Researcher: The target is an MT-A70 family protein, possibly just one domain of it: MTSPAWAFDHLRQYKYGVIIADPPWKYEMRSEKGYGKSPEAHYETMSDEEIASLPVHLLASDDCILVMWAVWPKLPAAIEIVRRWGFTYKTGGSWTKTTRTGKRAFGTGYILRSSCEPFLLATIGSPQVADRAVRNLIESPRRAHSQKPPEMRRMVERLRPNAFGAELFAIEPWPGHDTWNPKPHRPAVAEAGSAA

The starting design is an 88-residue minibinder: DIDEVIDIIRRMTYYLRKVKRFEAEGLKNGGISDDLIELLEKFKEAFNLEAELHAAMFAKDEEEIEKLIKKIEKVFAKIDELIEKLEN

Modelled complex:
């Protein structure tokens, strides 16, 4: 019987003191522009169990901070996934999305119009932090669909500047750190139609 | 049972830390003992069984899940024994 392959490719076990994750939740977006137009949306989604089954616990060094992006409707599942990843849920925060002119975003929603996105913070061990003034709020402009604000990377770098980091489900490199994505992202111009 | 799976995940996290610390000590002191070699082999066995457990959970195969948990617990008992030997 062949052994299962390591889930994270080039990422290393027992290396990372900070982990950012942006799981591709199976959650239908309410956007006429986004329906069926983006191959990344179709190829990036994973079920809750697929996400939960990733061996994130094996990536962490002795002390590790996990920051996991969520969506409000999936928050109960996100908290359970933190447990399945071996982390202890501690707290959370939000990204308050703004328009280009600085006003709060006015998004979609059945009962409440979307203006922020949540993230969870969890730990393995007892990570020490270098900067005790970091707030749990990010205020920054909306970005292209599915892109999270780069401020998150700066936030974790302030918390643990000497730790190696990994970003799971990353779409861009993180200088000085490692990234991983099980579904390749392709720019629409350069690599369209070559996925196998 | 989900609580059993989470316990397995937490124990694997603990074992990885122990393995890495013993590996570093062995390399620093100029050798890796037979007990450490056996620990590494058992940890690899546990790692592979845990991966199978996650696949069984994805498939919702309750019989296989229960079988794998029992296998993992036996391997964990061996790992605990080896860790105690290496600490003494």
């Amino acid at each position: 019987m062949t052994s299962p392959a390591w889930a994270f490719d080039h990422l290393r076990q027992y290396k990372y003191g900070v982990i950012i994750a942006d799981p591709p939740w199976k959650y239908e977006m309410r956007s006429e522009k986004g329906y069926g137009k983006s191959p990344e949306a179709h190829y990036e989604t994973m079920s809750d169990e697929e996400i939960a089954s990733l061996p994130v616990h094996l990536l962490a060094s002795d002390d590790c901070i996990l920051v996991m992006w969520a969506v409000w409707p999936k928050l109960p599942a996100a908290i359970e996934i933190v447990r399945r990843w071996g982390f202890t849920y501690k707290t959370g925060g939000s990204w308050t999305k703004t328009t280009r002119t600085g006003k709060r975003a006015f998004g979609t929603g059945y009962i409440l119009r979307s203006s922020c996105e949540p993230f969870l913070l969890a730990t393995i061990g007892s990570p020490q932090v270098a900067d005790r003034a970091v707030r749990n709020l990010i205020e920054s402009p909306r970005r292209a669909h599915s892109q999270k604000p780069p401020e998150m990377r700066r936030m974790v770098e302030r918390l643990r500047p000497n730790a190696f980091g990994a970003e799971l489900f990353a779409i861009e490199p993180w200088p000085g750190h490692d990234t991983w994505n099980p579904k390749p992202h392709r720019p629409a111009v350069a690599e369209a139609g070559s996925a196998a | 049972d989900i609580d059993e799976v989470i316990d397995i995940i937490r124990r694997m996290t603990y074992y990885l830390r122990k393995v890495k610390r013993f590996e570093a000590e062995g390399l620093k002191n100029g050798g890796i003992s037979d007990d450490l070699i056996e620990l590494l082999e058992k940890f690899k066995e546990a790692f592979n069984l845990e991966a199978e457990l996650h696949a069984a959970m994805f498939a919702k195969d309750e019989e296989e899940i229960e079988k794998l948990i029992k296998k993992i617990e036996k391997v964990f008992a061996k790992i605990d024994e080896l860790i105690e030997k290496l600490e003494n």

Where do they meet?

Modeller: Binder helices 1 and 2 lie across the target's N-terminal loop, including Pro4, Trp6 and Tyr14, a helical patch around His57 and Leu58, the Asp62 loop, and the helix bearing Arg83 and Arg84. Nothing here is measured in a lab: structures and outcomes are all computed.

Researcher: In the first trial, does the A51K variant lose affinity for the target?

Modeller: Yes, it is predicted to lose affinity. Ala51, on helix 2, rests against target Pro4. Lysine instead touches target Ala5 and hydrogen-bonds to its backbone, while binder Thr13 leaves target Ile124. The new bond apparently fails to repay the lost packing.

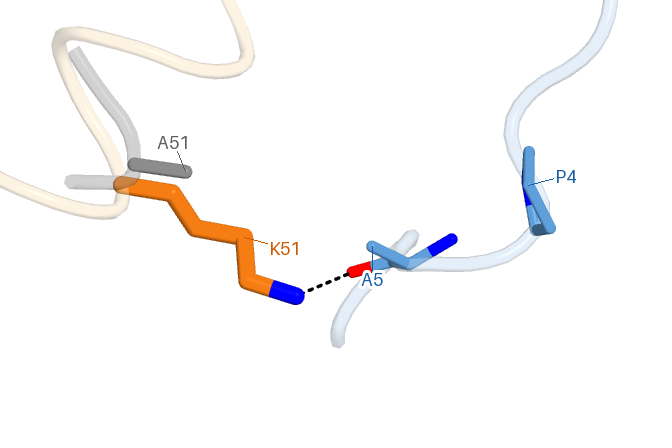
A51K beside target Pro4 and Ala5, with the old side chain gray, the new one orange and target residues blue. The close-ups each come from a single predicted structure, whose polar contacts are dashed; the text counts only contacts that most of the models share.

Researcher: Describe how A51I binds compared with the starting design.

Modeller: More weakly, by prediction. Isoleucine keeps target Pro4 and adds Trp6, but the binder shifts. Despite some new contacts, its helix 1 loses packing against target Leu58, Arg84 and Ile124. The branched side chain may be too bulky for the starting pose.

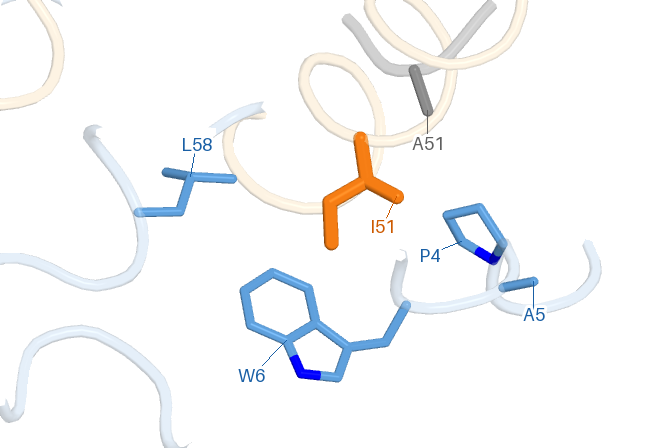
A51I with target Pro4, Ala5, Trp6 and Leu58.

Researcher: How does binding shift, if at all, with R17A?

Modeller: Predicted binding shifts sharply downward. Arg17, on helix 1, lies against target Asp62, forming a salt bridge and a hydrogen bond to its backbone. Alanine's methyl group can make neither, which probably explains why the variant cannot be placed reliably.

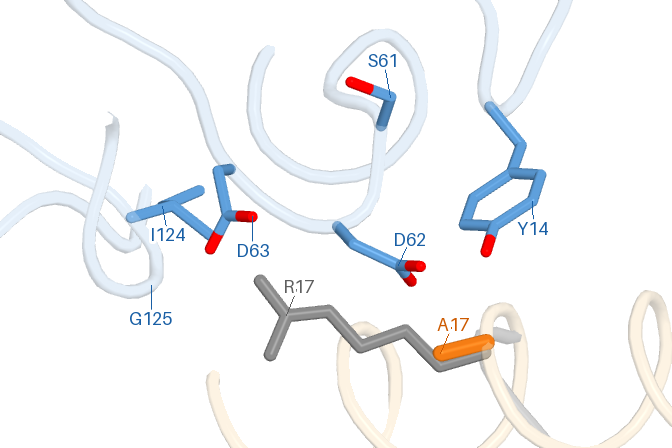
R17A laid onto the earlier pose, with target Tyr14, Ser61, Asp62 and Asp63.

Researcher: Is N48V going to bind the target worse?

Modeller: No, about equally in the prediction. Asn48, on helix 2, sits against target Pro4, whereas valine only grazes Ser3 and Pro4. That contact seems to contribute little in this pose. The starting design remains the current lead.

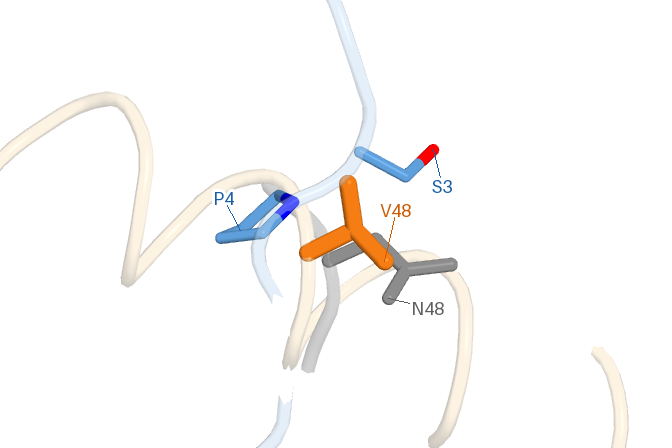
N48V with target Ser3 and Pro4.

Researcher: Tighter or looser binding after D1M?

Modeller: Tighter, as modelled, so D1M joins the current lead. It replaces an acidic side chain with a nonpolar one in the loop at the binder's N-terminus. Neither touches the target consistently, so the contacts don't explain the gain.

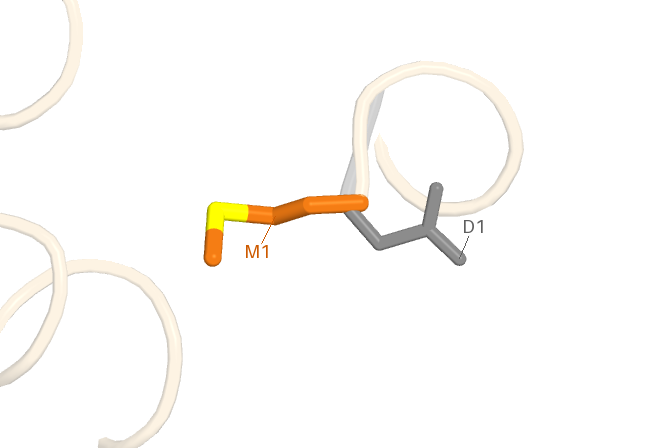
D1M, with no target residue near enough to draw.

Researcher: Does adding R17E cost affinity?

Modeller: Yes, the predicted loss is large. Binder Arg17 touches target Tyr14 here and still bonds to Asp62. With glutamate, no dependable binding arrangement emerges. Repulsion between the acids may contribute, but since alanine also fares badly, losing arginine's bonds is the likely common cause.

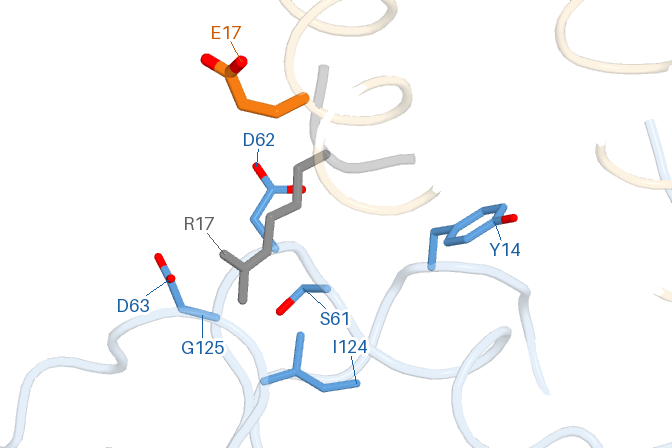
R17E with target Tyr14, Ser61, Asp62 and Asp63.

Researcher: Describe how F47T compares with the current lead.

Modeller: It is expected to bind more tightly, and is carried forward. Phe47, on helix 2, nestles against target Trp6 and Leu58. Threonine instead meets target Tyr14 and hydrogen-bonds to it.

The binder also repositions. Its Ile2 replaces Ile9 against target Arg84, its Leu16 trades target Leu58 for Ser61 and Asp62, and its Asp3 loses a salt bridge to target Arg83. The gain could come from the new hydrogen bond, the new pose or both.

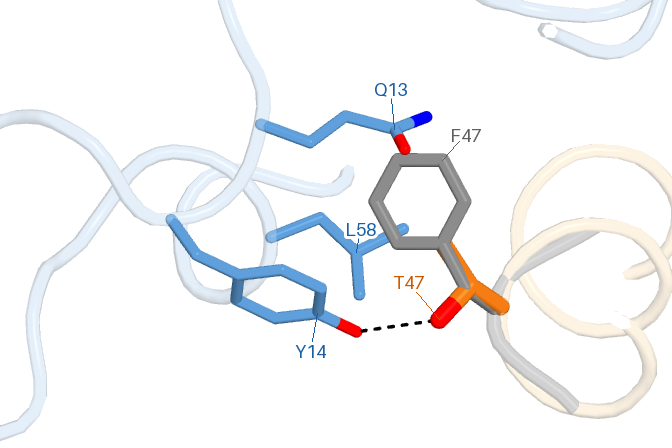
F47T with target Gln13, Tyr14 and Leu58, the old binder laid onto the new pose.

Researcher: Can you tell me how binding shifts with A51I on this background?

Modeller: Computed binding hardly shifts, and the change is not kept. Binder Ala51 now touches target Trp6. Isoleucine adds target Pro4 and Ala5, while binder Lys44 and Asn48 lose packing against target Met1 and Ser3, respectively. Given its earlier penalty, tolerance for isoleucine seems to depend on the pose.

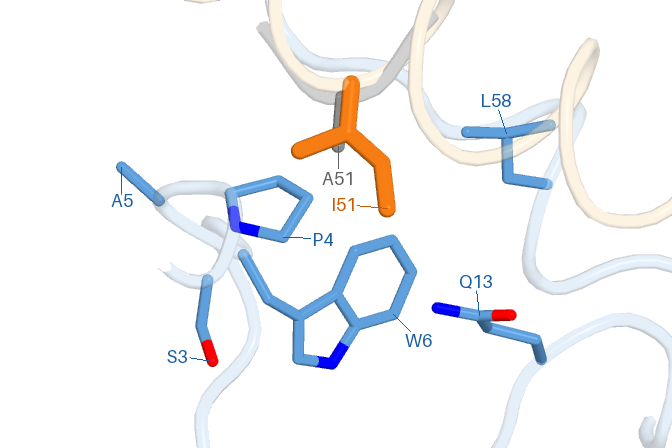
A51I with target Ser3, Pro4, Ala5 and Trp6.

Researcher: Will L16G bind worse?

Modeller: Yes, far worse by prediction, with no trustworthy placement on the target. Leu16, on helix 1, fits against target Tyr14, Ser61 and Asp62. Glycine removes that side chain and tends to destabilize helices, and either effect could be responsible.

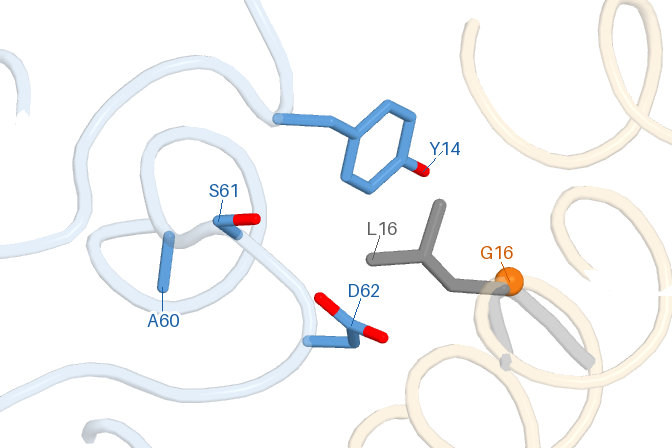
L16G laid onto the earlier pose, with target Tyr14, Ala60, Ser61 and Asp62.

Researcher: Tighter or looser after I9A?

Modeller: Much looser, as predicted. Ile9, on helix 1, leans on target His57, as does alanine. Although some contacts form elsewhere, binder Thr47 loses its hydrogen bond to target Tyr14, and binder Ala51 and Phe58 leave target Trp6 and Met46, respectively. Isoleucine's bulk may help seat the wider interface.

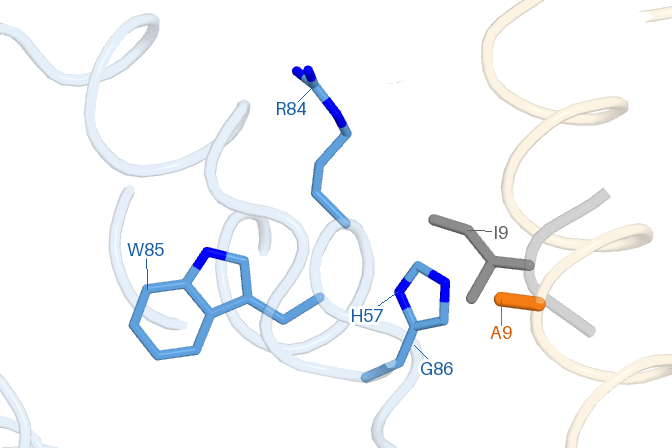
I9A with target His57, Arg84, Trp85 and Gly86.

Researcher: Does the I9R variant lose affinity?

Modeller: Yes, modelled affinity falls steeply. Arginine keeps target His57, reaches Tyr14, and hydrogen-bonds to the backbones of His57, Ala60 and Ser61. Yet target Tyr14 loses both its packing with binder Phe43 and its bond to binder Thr47. The long side chain seems to disrupt more than it adds.

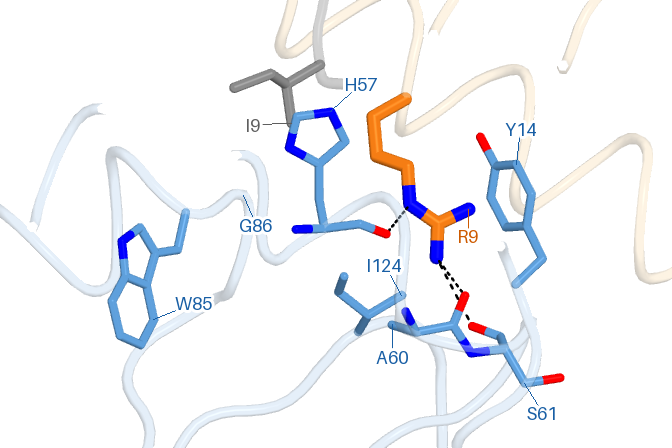
I9R with target Tyr14, His57, Ala60 and Ser61.

Researcher: Describe how F43Y binds relative to the current lead.

Modeller: Far more weakly, according to the prediction. Phe43, on helix 2, presses against target Tyr14, while tyrosine merely brushes Leu58. The binder moves and makes other contacts, but its Leu16 leaves target Ser61 and Asp62, and its Arg17 loses a salt bridge to target Asp63. The added hydroxyl may be hard to accommodate.

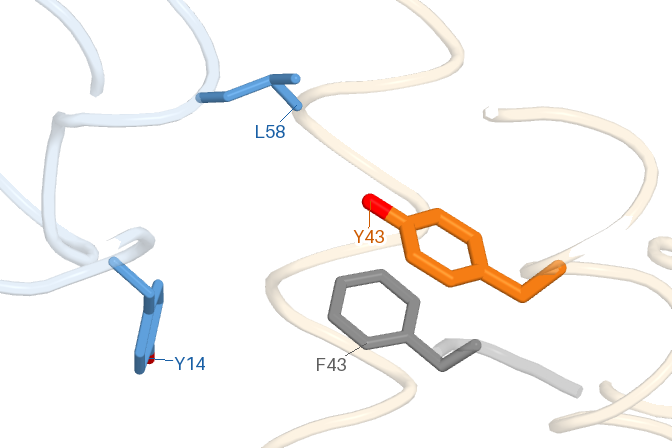
F43Y with target Tyr14 and Leu58.

Researcher: Which way, if any, does binding shift with I9N?

Modeller: It is computed to shift far downward. Asparagine keeps isoleucine's contact with target His57 and adds a hydrogen bond to it, but the same helix 2 contacts disappear as with alanine. Small, charged and polar replacements all fare badly, suggesting that isoleucine's nonpolar shape matters.

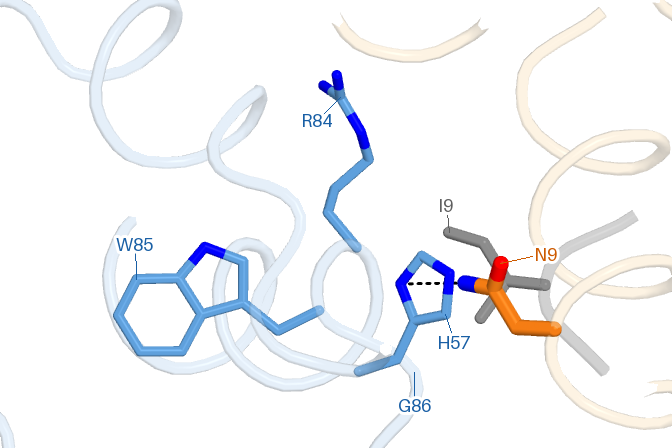
I9N with target His57, Arg84, Trp85 and Gly86.

Researcher: Is M57K going to bind worse?

Modeller: Yes, it is predicted to bind much worse. Met57, on helix 2, lies against target Ser53, and the lysine variant finds no convincing pose. Lysine is similarly long, but its charge is probably costly to bury there.

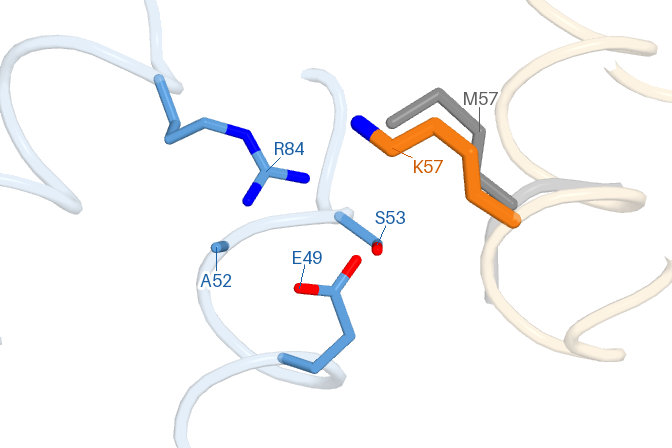
M57K with target Glu49, Ala52, Ser53 and Arg84.

Researcher: Tighter or looser binding after T47K?

Modeller: Far looser, as modelled. Lysine touches target Gln13 and Tyr14 but lacks threonine's hydrogen bond. Binder Glu50 bonds to that tyrosine instead, while helix 2 loses packing against target Met1, Ser3 and Trp6. Since threonine also outperforms phenylalanine, this position appears to suit a compact hydrogen-bonding side chain.

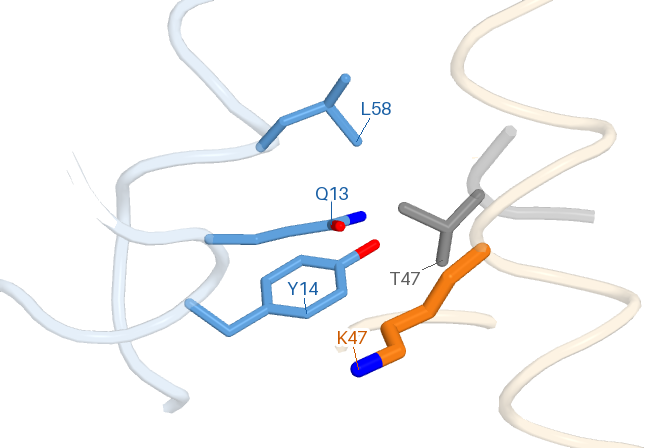
T47K with target Gln13, Tyr14 and Leu58.

Researcher: Which design is best overall?

Modeller: The one carrying D1M and F47T, which has a confidently modelled interface and is predicted to bind far better than the start: MIDEVIDIIRRMTYYLRKVKRFEAEGLKNGGISDDLIELLEKFKEATNLEAELHAAMFAKDEEEIEKLIKKIEKVFAKIDELIEKLEN

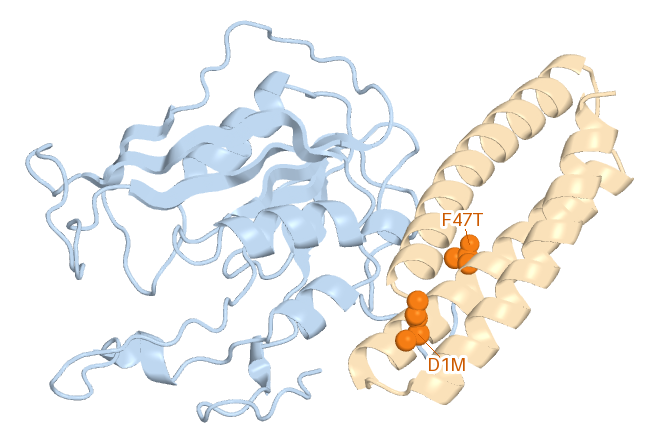
The whole final complex, with the target pale blue, the binder pale orange and side chains that differ from the start as orange spheres.

Researcher: What does this target want from a binder?

Modeller: On helix 1, the predictions favor nonpolar Ile9 against target His57, Leu16 against target Tyr14 and the Asp62 loop, and positively charged Arg17 paired with target Asp62 and Asp63. On helix 2, they favor aromatic Phe43 and small, polar Thr47 at target Tyr14, with uncharged Met57 at target Ser53. They also prefer methionine at binder position 1, for unclear reasons.

They argue against removing or reversing the binder's charge at 17, glycine at 16, tyrosine at 43, lysine at 47, 51 or 57, and small or polar residues at 9. Isoleucine at 51 offers no advantage over alanine. An extra hydrogen bond alone is no assurance of better predicted binding, especially when it disturbs the contacts around target Tyr14.